# Reading a Heavy and Light Chain Binder Against a Multi-Ubiquitin Domain Protein

The target was the multi-ubiquitin domain-containing protein from Actinomycetota.

Target sequence: MTHEDHVKTYRIYVNGVEKDVDHDVLTYGEVVSLFIAQPVEGTIYAVSFEHAKEPKEGELVAGGSVTIKQNTEFDVDDTGRS

Starting antibody, heavy and light variable chains: VH: EVQLVQSGAEVKKPGASVKVSCKASGYTSNVYWIYWVRQAPGQGLEWIGEIFLGNGVTNFNEKFKSRATLTVDTSTSTAYLELSSLRSEDTAVYYCARGYTGSYWGQGTLVTVSS VL: DIQMTQSPSSLSASVGDRVTITCKASQNISNYLAWFQQKPGKAPKGLIRSASTLESGVPSRFSGSGSGTDFTLTISSLQPEDFATYYCQQYLSQVLTFGQGTKVEIK

Modelled complex:
Amino acid sequence: MTHEDHVKTYRIYVNGVEKDVDHDVLTYGEVVSLFIAQPVEGTIYAVSFEHAKEPKEGELVAGGSVTIKQNTEFDVDDTGRS
Amino acid sequence: EVQLVQSGAEVKKPGASVKVSCKASGYTSNVYWIYWVRQAPGQGLEWIGEIFLGNGVTNFNEKFKSRATLTVDTSTSTAYLELSSLRSEDTAVYYCARGYTGSYWGQGTLVTVSS
Amino acid sequence: DIQMTQSPSSLSASVGDRVTITCKASQNISNYLAWFQQKPGKAPKGLIRSASTLESGVPSRFSGSGSGTDFTLTISSLQPEDFATYYCQQYLSQVLTFGQGTKVEIK
Repeated sequence: MTHEDHVKTYRIYVNGVEKDVDHDVLTYGEVVSLFIAQPVEGTIYAVSFEHAKEPKEGELVAGGSVTIKQNTEFDVDDTGRS
Repeated sequence: EVQLVQSGAEVKKPGASVKVSCKASGYTSNVYWIYWVRQAPGQGLEWIGEIFLGNGVTNFNEKFKSRATLTVDTSTSTAYLELSSLRSEDTAVYYCARGYTGSYWGQGTLVTVSS
Repeated sequence: DIQMTQSPSSLSASVGDRVTITCKASQNISNYLAWFQQKPGKAPKGLIRSASTLESGVPSRFSGSGSGTDFTLTISSLQPEDFATYYCQQYLSQVLTFGQGTKVEIK
């Protein structure tokens, strides 16, 4: 068994773009960073998800986290702030 | 405008199969899960399963897993539900729906199974 | 599967009345509860998510409350357009389940 055999990856989607992650609990900040590497200061990002583990679907709020499954889908929508 | 448009009503005999289509339009490139739900006359809603349009991966309510098949045609943005070994209790309106909290629903497809 | 039980199964009320519909889950579902409105011949329409958050465009006369196992949908002043059947739905578990519905008739 090689070291690489211990690393489980999850295939997920963020606004339809495939992403690989190596852990199953994702925070709000992580999901937003997968959408945009340098989040715009002052912008509110609304995050929803489907096909997660528990809850199956819902909203992910700042300071929250979600347990994912293979093929969990996130939708990130910036609501803008000027 | 996002729309889910389903195929027309079907009349079937017990033991037959039915295939319902759900064409998505007005989407800007999002890859998403399509849910299938049914509603028997005068009854509530029952979740059948889901399919990911991007790659065809499925997840089912165990009740339907042996008889239901979900497929996609990505070139036409169309999801399909096929239900086999039909019984009279499968008479229902079948809906496809997209997204968290069911924000977008198809118009429904009535499937009637009568002996 | 998580069973969702609504009451009452039907009711009749006058325009302007306060209407209350309850939904009970067979186990704790936290706030992972949605309410839907369905008019005859139409697909369901989302009203409330997360037990108490109104969907966009839903009139403020609709409100939701509760957490855990007991949930309530309230229409503070019933309007003629509120004639419909209302369903609760849990989205905690992998199998989504709905209440059996509550039909609201306007006199």

Every structure here, and every verdict on binding, was computed rather than measured.

## Step 1: heavy Tyr35Leu + light Leu96Ile

The predicted consequence of heavy Tyr35Leu + light Leu96Ile was much weaker binding, so the template stayed as it was. In the template, heavy Tyr35, in CDR-H1, hydrogen-bonded to target Glu57 and packed against it. Light Leu96, in CDR-L3, packed on target Lys56. With both mutations in place, the model gave no reliable placement. Leucine cannot hydrogen-bond through its side chain, which may have mattered at Glu57, but this pair could not say which mutation did the harm.

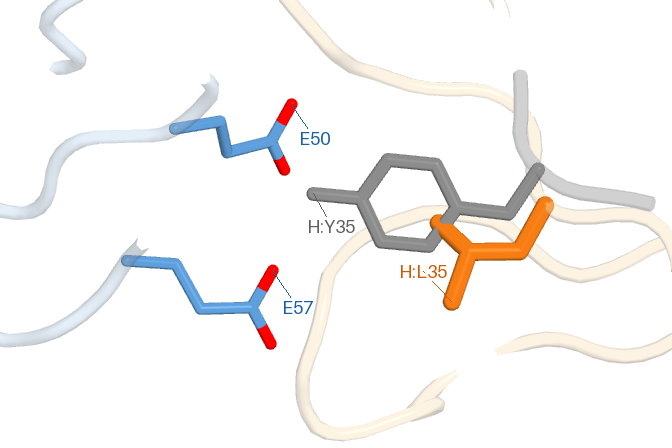
Heavy Tyr35Leu laid onto the earlier design's pose, with the old side chain in gray, the new one in orange and target Glu50 and Glu57 in blue. These views use one predicted model apiece and draw its polar contacts as dashes; a bond that most other predictions lack is treated as absent in the text.

## Step 2: heavy Tyr32Arg

Heavy Tyr32Arg, compared with the template, was predicted to produce equivalent binding, and the template was kept. Tyr32, also in CDR-H1, had no steady contact with the target. The arginine packed on target Gly16 and Glu73, yet no salt bridge appeared in the model. An arginine beside a glutamate without a settled charge pair may add little, which would fit the flat result.

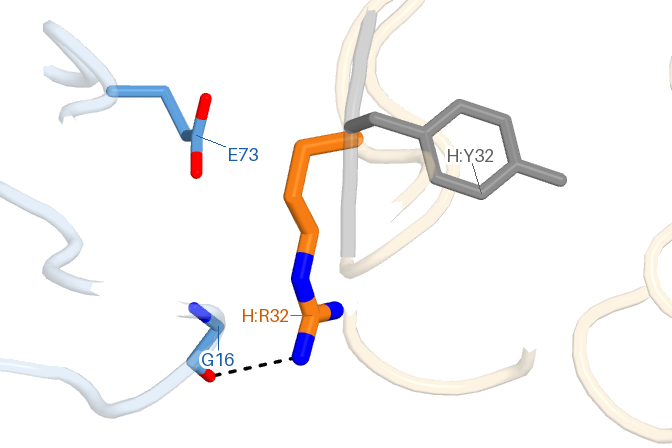
Heavy Tyr32Arg beside target Gly16 and Glu73.

## Step 3: heavy Val31Thr

It was heavy Val31Thr that was evaluated next, and the resulting binder was predicted to be a far looser binder of the target than the template, which therefore stood. Val31, in CDR-H1, packed on target Gly16. Threonine is close to valine in size but carries a hydroxyl, and its complex could not be modelled with confidence. One small packing contact does not readily explain so large a drop.

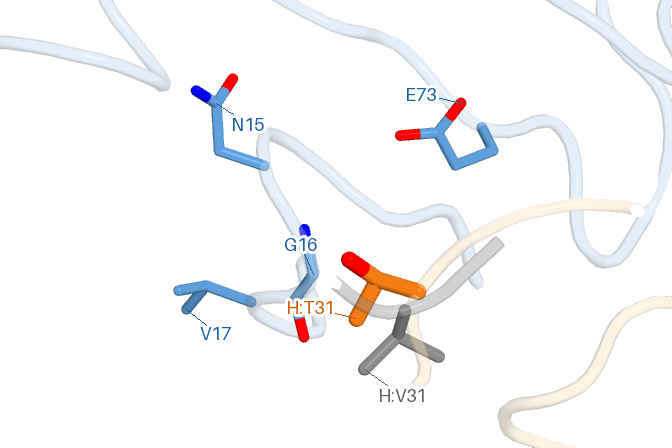
Heavy Val31Thr laid onto the earlier design's pose, near target Asn15, Gly16, Val17 and Glu73.

## Step 4: heavy Tyr35Met

Here heavy Tyr35Met was examined, and predicted binding to the target was greatly diminished by it. The template did not change. Tyr35 again stood to lose its hydrogen bond and its packing on target Glu57, and no trustworthy pose replaced them. Methionine is long and flexible but has neither a hydroxyl nor an aromatic ring, so it probably could not stand in for tyrosine beside a charged glutamate.

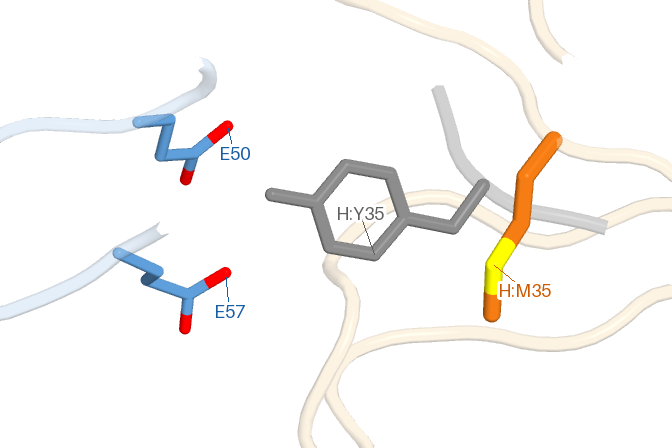
Heavy Tyr35Met near target Glu50 and Glu57.

## Step 5: heavy Tyr35Phe

With heavy Tyr35Phe adopted, the target was predicted to be held much more weakly, and the template was retained. This was the most telling swap at the position, because phenylalanine keeps the aromatic ring and removes only the hydroxyl. The modelled complex still became unreliable. The likely inference is that the hydroxyl, and with it the hydrogen bond to target Glu57, was what this site could not spare.

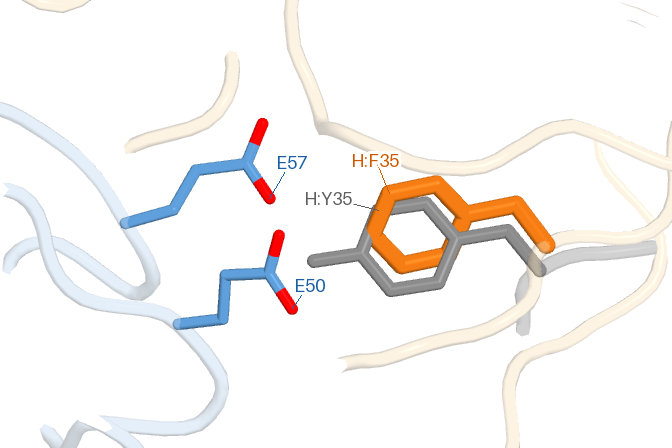
Heavy Tyr35Phe laid onto the earlier design's pose, near target Glu50 and Glu57.

## Step 6: light Gln94Lys

Carrying light Gln94Lys, the binder formed a predicted interaction with the target far weaker than that of the template, so the template stayed. Gln94, in CDR-L3, was a busy residue. Its side chain hydrogen-bonded to the backbone of target Ala52 and Lys53 and to Lys69, while its own backbone hydrogen-bonded to Lys56. The lysine variant had no confident placement. A positive charge set among three target lysines was probably repelled.

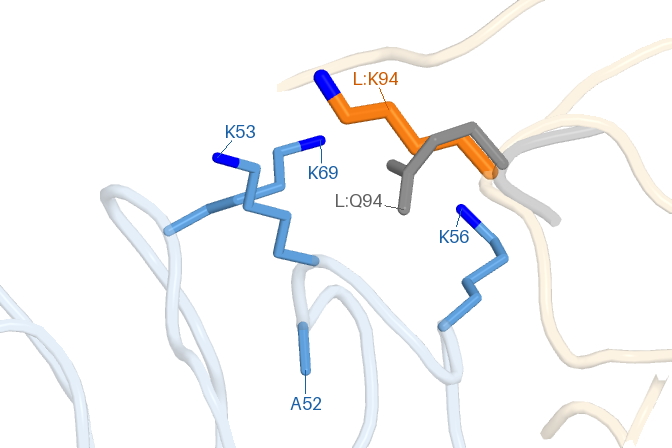
Light Gln94Lys laid onto the earlier design's pose, near target Ala52, Lys53, Lys56 and Lys69.

## Step 7: heavy Gly99Leu + light Gln94Glu

The predicted consequence of heavy Gly99Leu + light Gln94Glu was much weaker binding, and the template was left alone. Gly99, in CDR-H3, made only a marginal contact with target Glu50, while light Gln94 held the hydrogen bonds just described. Neither new residue could be placed dependably. Leucine is far bulkier than glycine and may have crowded the loop. Glutamate might have been expected to suit the lysines, but with two mutations together, its own effect remained unknown.

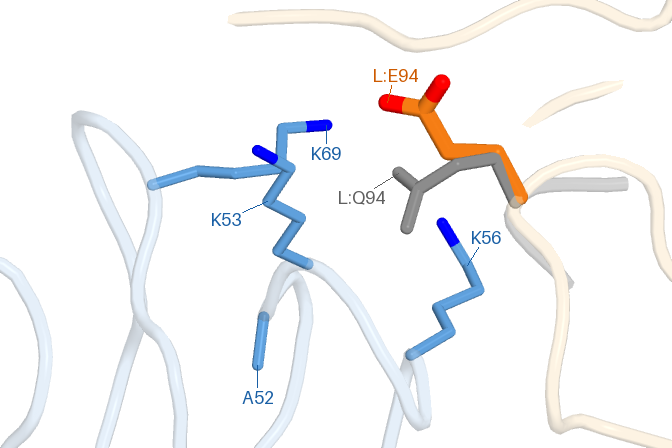
Light Gln94Glu laid onto the earlier design's pose, near target Ala52, Lys53, Lys56 and Lys69.

## Step 8: light Gln94Arg

Light Gln94Arg, compared with the template, was predicted to produce far looser binding, and the template held. The same hydrogen bonds to target Ala52, Lys53, Lys56 and Lys69 were at stake, and again the model did not settle on a credible complex. Arginine can hydrogen-bond generously, so that ability alone was evidently not enough. As with lysine, its positive charge among the target's lysines is the plainest suspect.

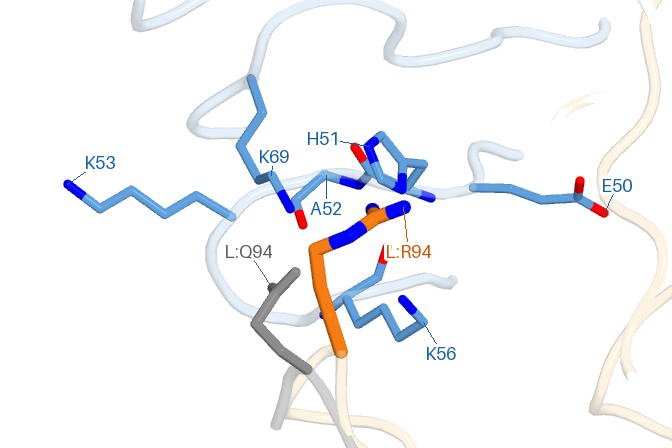
Light Gln94Arg laid onto the earlier design's pose, near target Glu50, His51, Ala52, Lys53, Lys56 and Lys69.

## Step 9: heavy Gly54Tyr

It was heavy Gly54Tyr that was evaluated, and the resulting binder was predicted to be a tighter binder of the target than the template. It became the new template. Gly54, in CDR-H2, had no steady contact with the target. Tyr54 packed on target Tyr13 and Glu18 and hydrogen-bonded to Glu18. Nearby, heavy Val31 gained packing on Tyr13, and heavy Phe52 on Asn71. The gain probably came from giving a bare spot an aromatic ring to set against Tyr13.

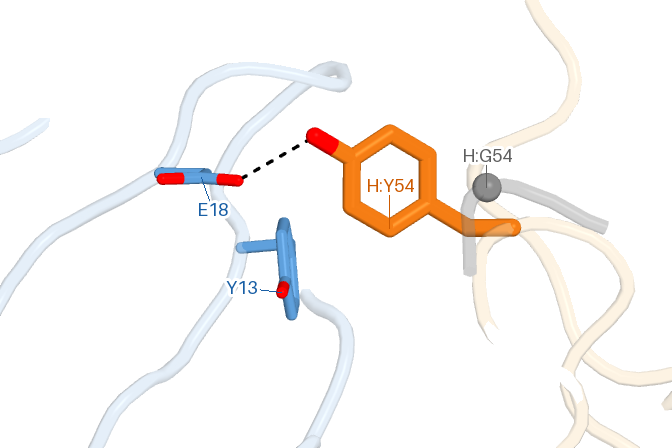
Heavy Gly54Tyr beside target Tyr13 and Glu18.

## Step 10: heavy Val31Thr + heavy Tyr100Phe

Here heavy Val31Thr + heavy Tyr100Phe was examined, and predicted binding was greatly diminished by it. The Tyr54 template stayed. Val31 now packed on target Tyr13 and Gly16. Tyr100, in CDR-H3, packed on Ser48, Glu57, Gly58 and Glu59, and its backbone hydrogen-bonded to Glu57. No firm pose survived the double change. Phenylalanine lacks tyrosine's hydroxyl, but the pair did not show whether that loss counted.

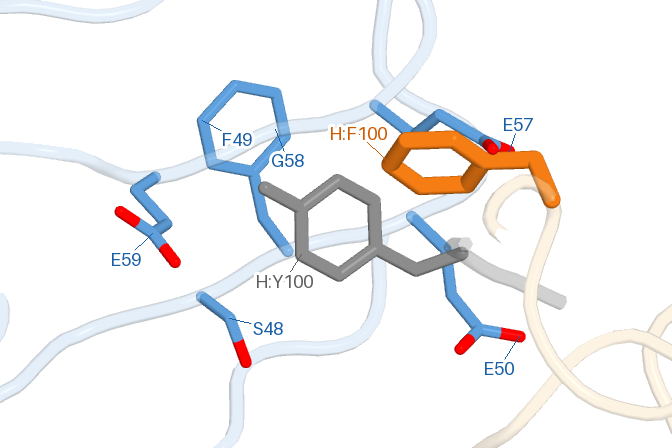
Heavy Tyr100Phe laid onto the earlier design's pose, near target Ser48, Phe49, Glu50, Glu57, Gly58 and Glu59.

## Step 11: heavy Val31Thr

With heavy Val31Thr adopted alone, the target was predicted to be held much more weakly, and the template was unchanged. Val31's packing on target Tyr13 and Gly16 gave way to an uncertain model. This mutation was therefore enough by itself to produce a large predicted loss in this template, which left the part played by Tyr100Phe in the previous step unresolved. The contacts alone still did not account for the size of the fall.

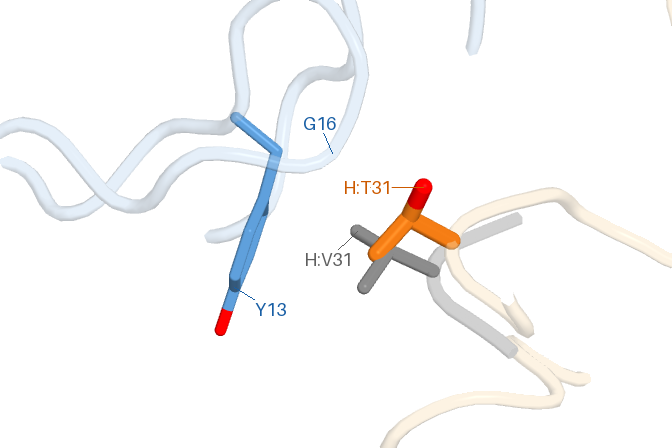
Heavy Val31Thr near target Tyr13 and Gly16.

## Step 12: light Tyr32Phe + light Leu96Asp

Carrying light Tyr32Phe + light Leu96Asp, the binder formed a predicted interaction with the target far weaker than that of the template, which was kept. Light Tyr32, in CDR-L1, packed on target Pro55, and light Leu96 packed on Lys56. Neither replacement was placed with confidence. Aspartate could in principle attract a lysine, but it gives up leucine's greasy surface, which may have cost more. The two mutations were not separated.

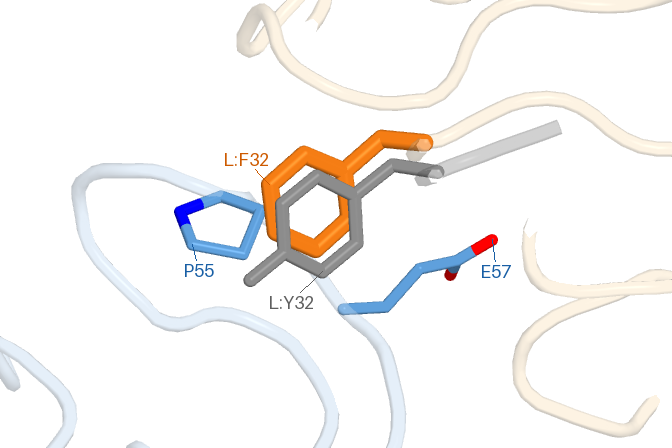
Light Tyr32Phe near target Pro55 and Glu57.

## Step 13: heavy Thr101Arg

The predicted consequence of heavy Thr101Arg was stronger binding, and it became the new template. Thr101, in CDR-H3, had only grazed target Glu57. Arg101 formed salt bridges with Glu50, Glu73 and Asp75, hydrogen-bonded to Ser48 and to the backbone of Glu73, and packed on Ser48, Glu50 and Asp75. Heavy Trp47 gained packing on Lys56, while Tyr54 lost its packing on Glu18. A positive charge among three acidic residues is the likely reason for the gain.

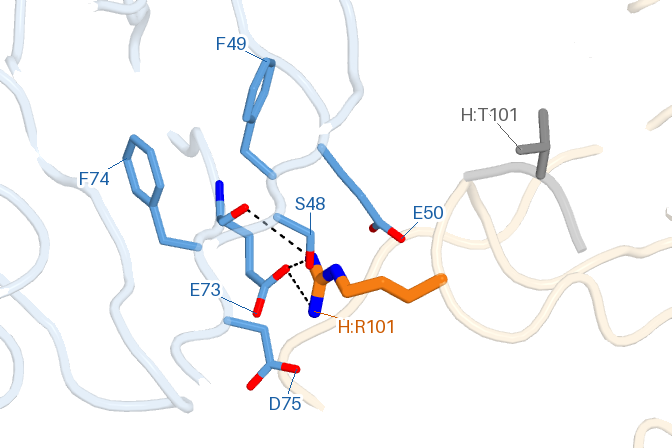
Heavy Thr101Arg, with the old binder laid onto the new pose, near target Ser48, Phe49, Glu50, Glu73, Phe74 and Asp75.

## Step 14: heavy Tyr32Arg + light Leu92Tyr

Heavy Tyr32Arg + light Leu92Tyr, compared with the template, was predicted to produce tighter binding, and the pair was carried forward. Heavy Arg32 now made salt bridges with target Glu73 and Asp75, and heavy Arg98 gained one with Asp75. Light Tyr92, in CDR-L3, kept the contacts of Leu92: packing on Glu54 and Pro55, and a backbone-to-backbone hydrogen bond with Lys56. Heavy Trp47 lost its packing on Lys56. The new charge pairs may explain the gain, but the mutations came together, so neither can claim it.

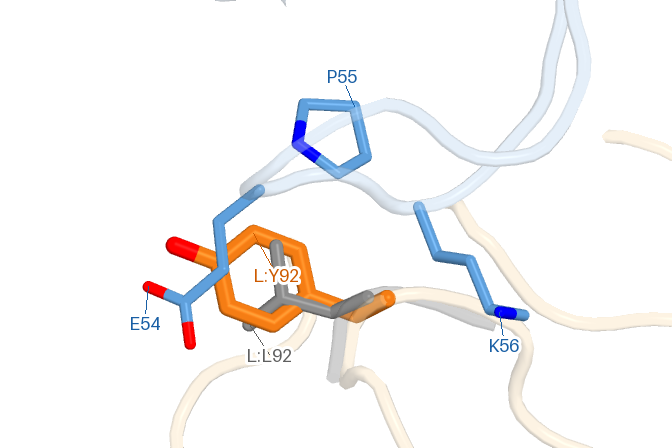
Light Leu92Tyr beside target Glu54, Pro55 and Lys56.

## Step 15: heavy Val31Thr

It was heavy Val31Thr that was evaluated, and the resulting binder was predicted to be as tight a binder of the target as the template, which stayed in place. This time Thr31 was modelled with confidence and packed on target Tyr13 and Gly16, just as Val31 had. Perhaps the added arginine contacts made the complex more tolerant of the swap, though no step tested that directly.

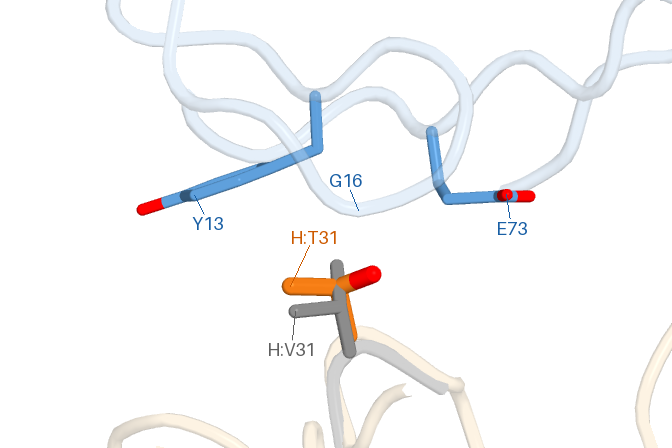
Heavy Val31Thr near target Tyr13, Gly16 and Glu73.

## The best design

The overall best was the design from step 14, carrying heavy Tyr32Arg, Gly54Tyr and Thr101Arg with light Leu92Tyr. It was predicted to bind far better than the start.

Best design, heavy and light variable chains: VH: EVQLVQSGAEVKKPGASVKVSCKASGYTSNVRWIYWVRQAPGQGLEWIGEIFLYNGVTNFNEKFKSRATLTVDTSTSTAYLELSSLRSEDTAVYYCARGYRGSYWGQGTLVTVSS VL: DIQMTQSPSSLSASVGDRVTITCKASQNISNYLAWFQQKPGKAPKGLIRSASTLESGVPSRFSGSGSGTDFTLTISSLQPEDFATYYCQQYYSQVLTFGQGTKVEIK

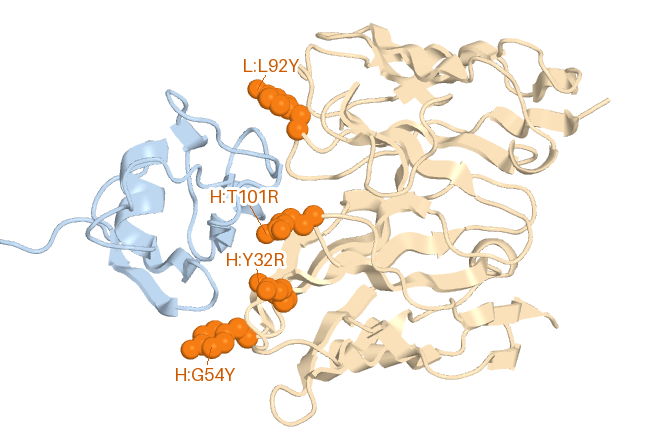
The whole final complex, with the target in pale blue, the binder in pale orange and the side chains that differ from the start as orange spheres.

## What this target wants from a binder

The predictions favored arginine facing the target's acidic patch of Glu73 and Asp75. Heavy Arg101 helped on its own. Heavy Arg32 was neutral in the starting design and came with a gain only later, alongside light Leu92Tyr, so its share is uncertain.

They favored an aromatic side chain at heavy 54, against target Tyr13. They also favored keeping tyrosine at heavy 35, where leucine, methionine and phenylalanine all went with large losses, the leucine in a pair. Its hydroxyl beside Glu57 looks essential.

At light 94 they favored neutral glutamine. Lysine and arginine are best avoided there, near the target's own lysines; glutamate failed only in company with heavy Gly99Leu, so it remains doubtful rather than excluded.

Heavy 31 depended on context: threonine was costly in two earlier templates and harmless in the last. Changes at heavy 100, light 32 and light 96 were tried only in losing pairs, so keeping the original residues is the cautious choice, not a proven need. Whether any of these designs truly binds remains unknown.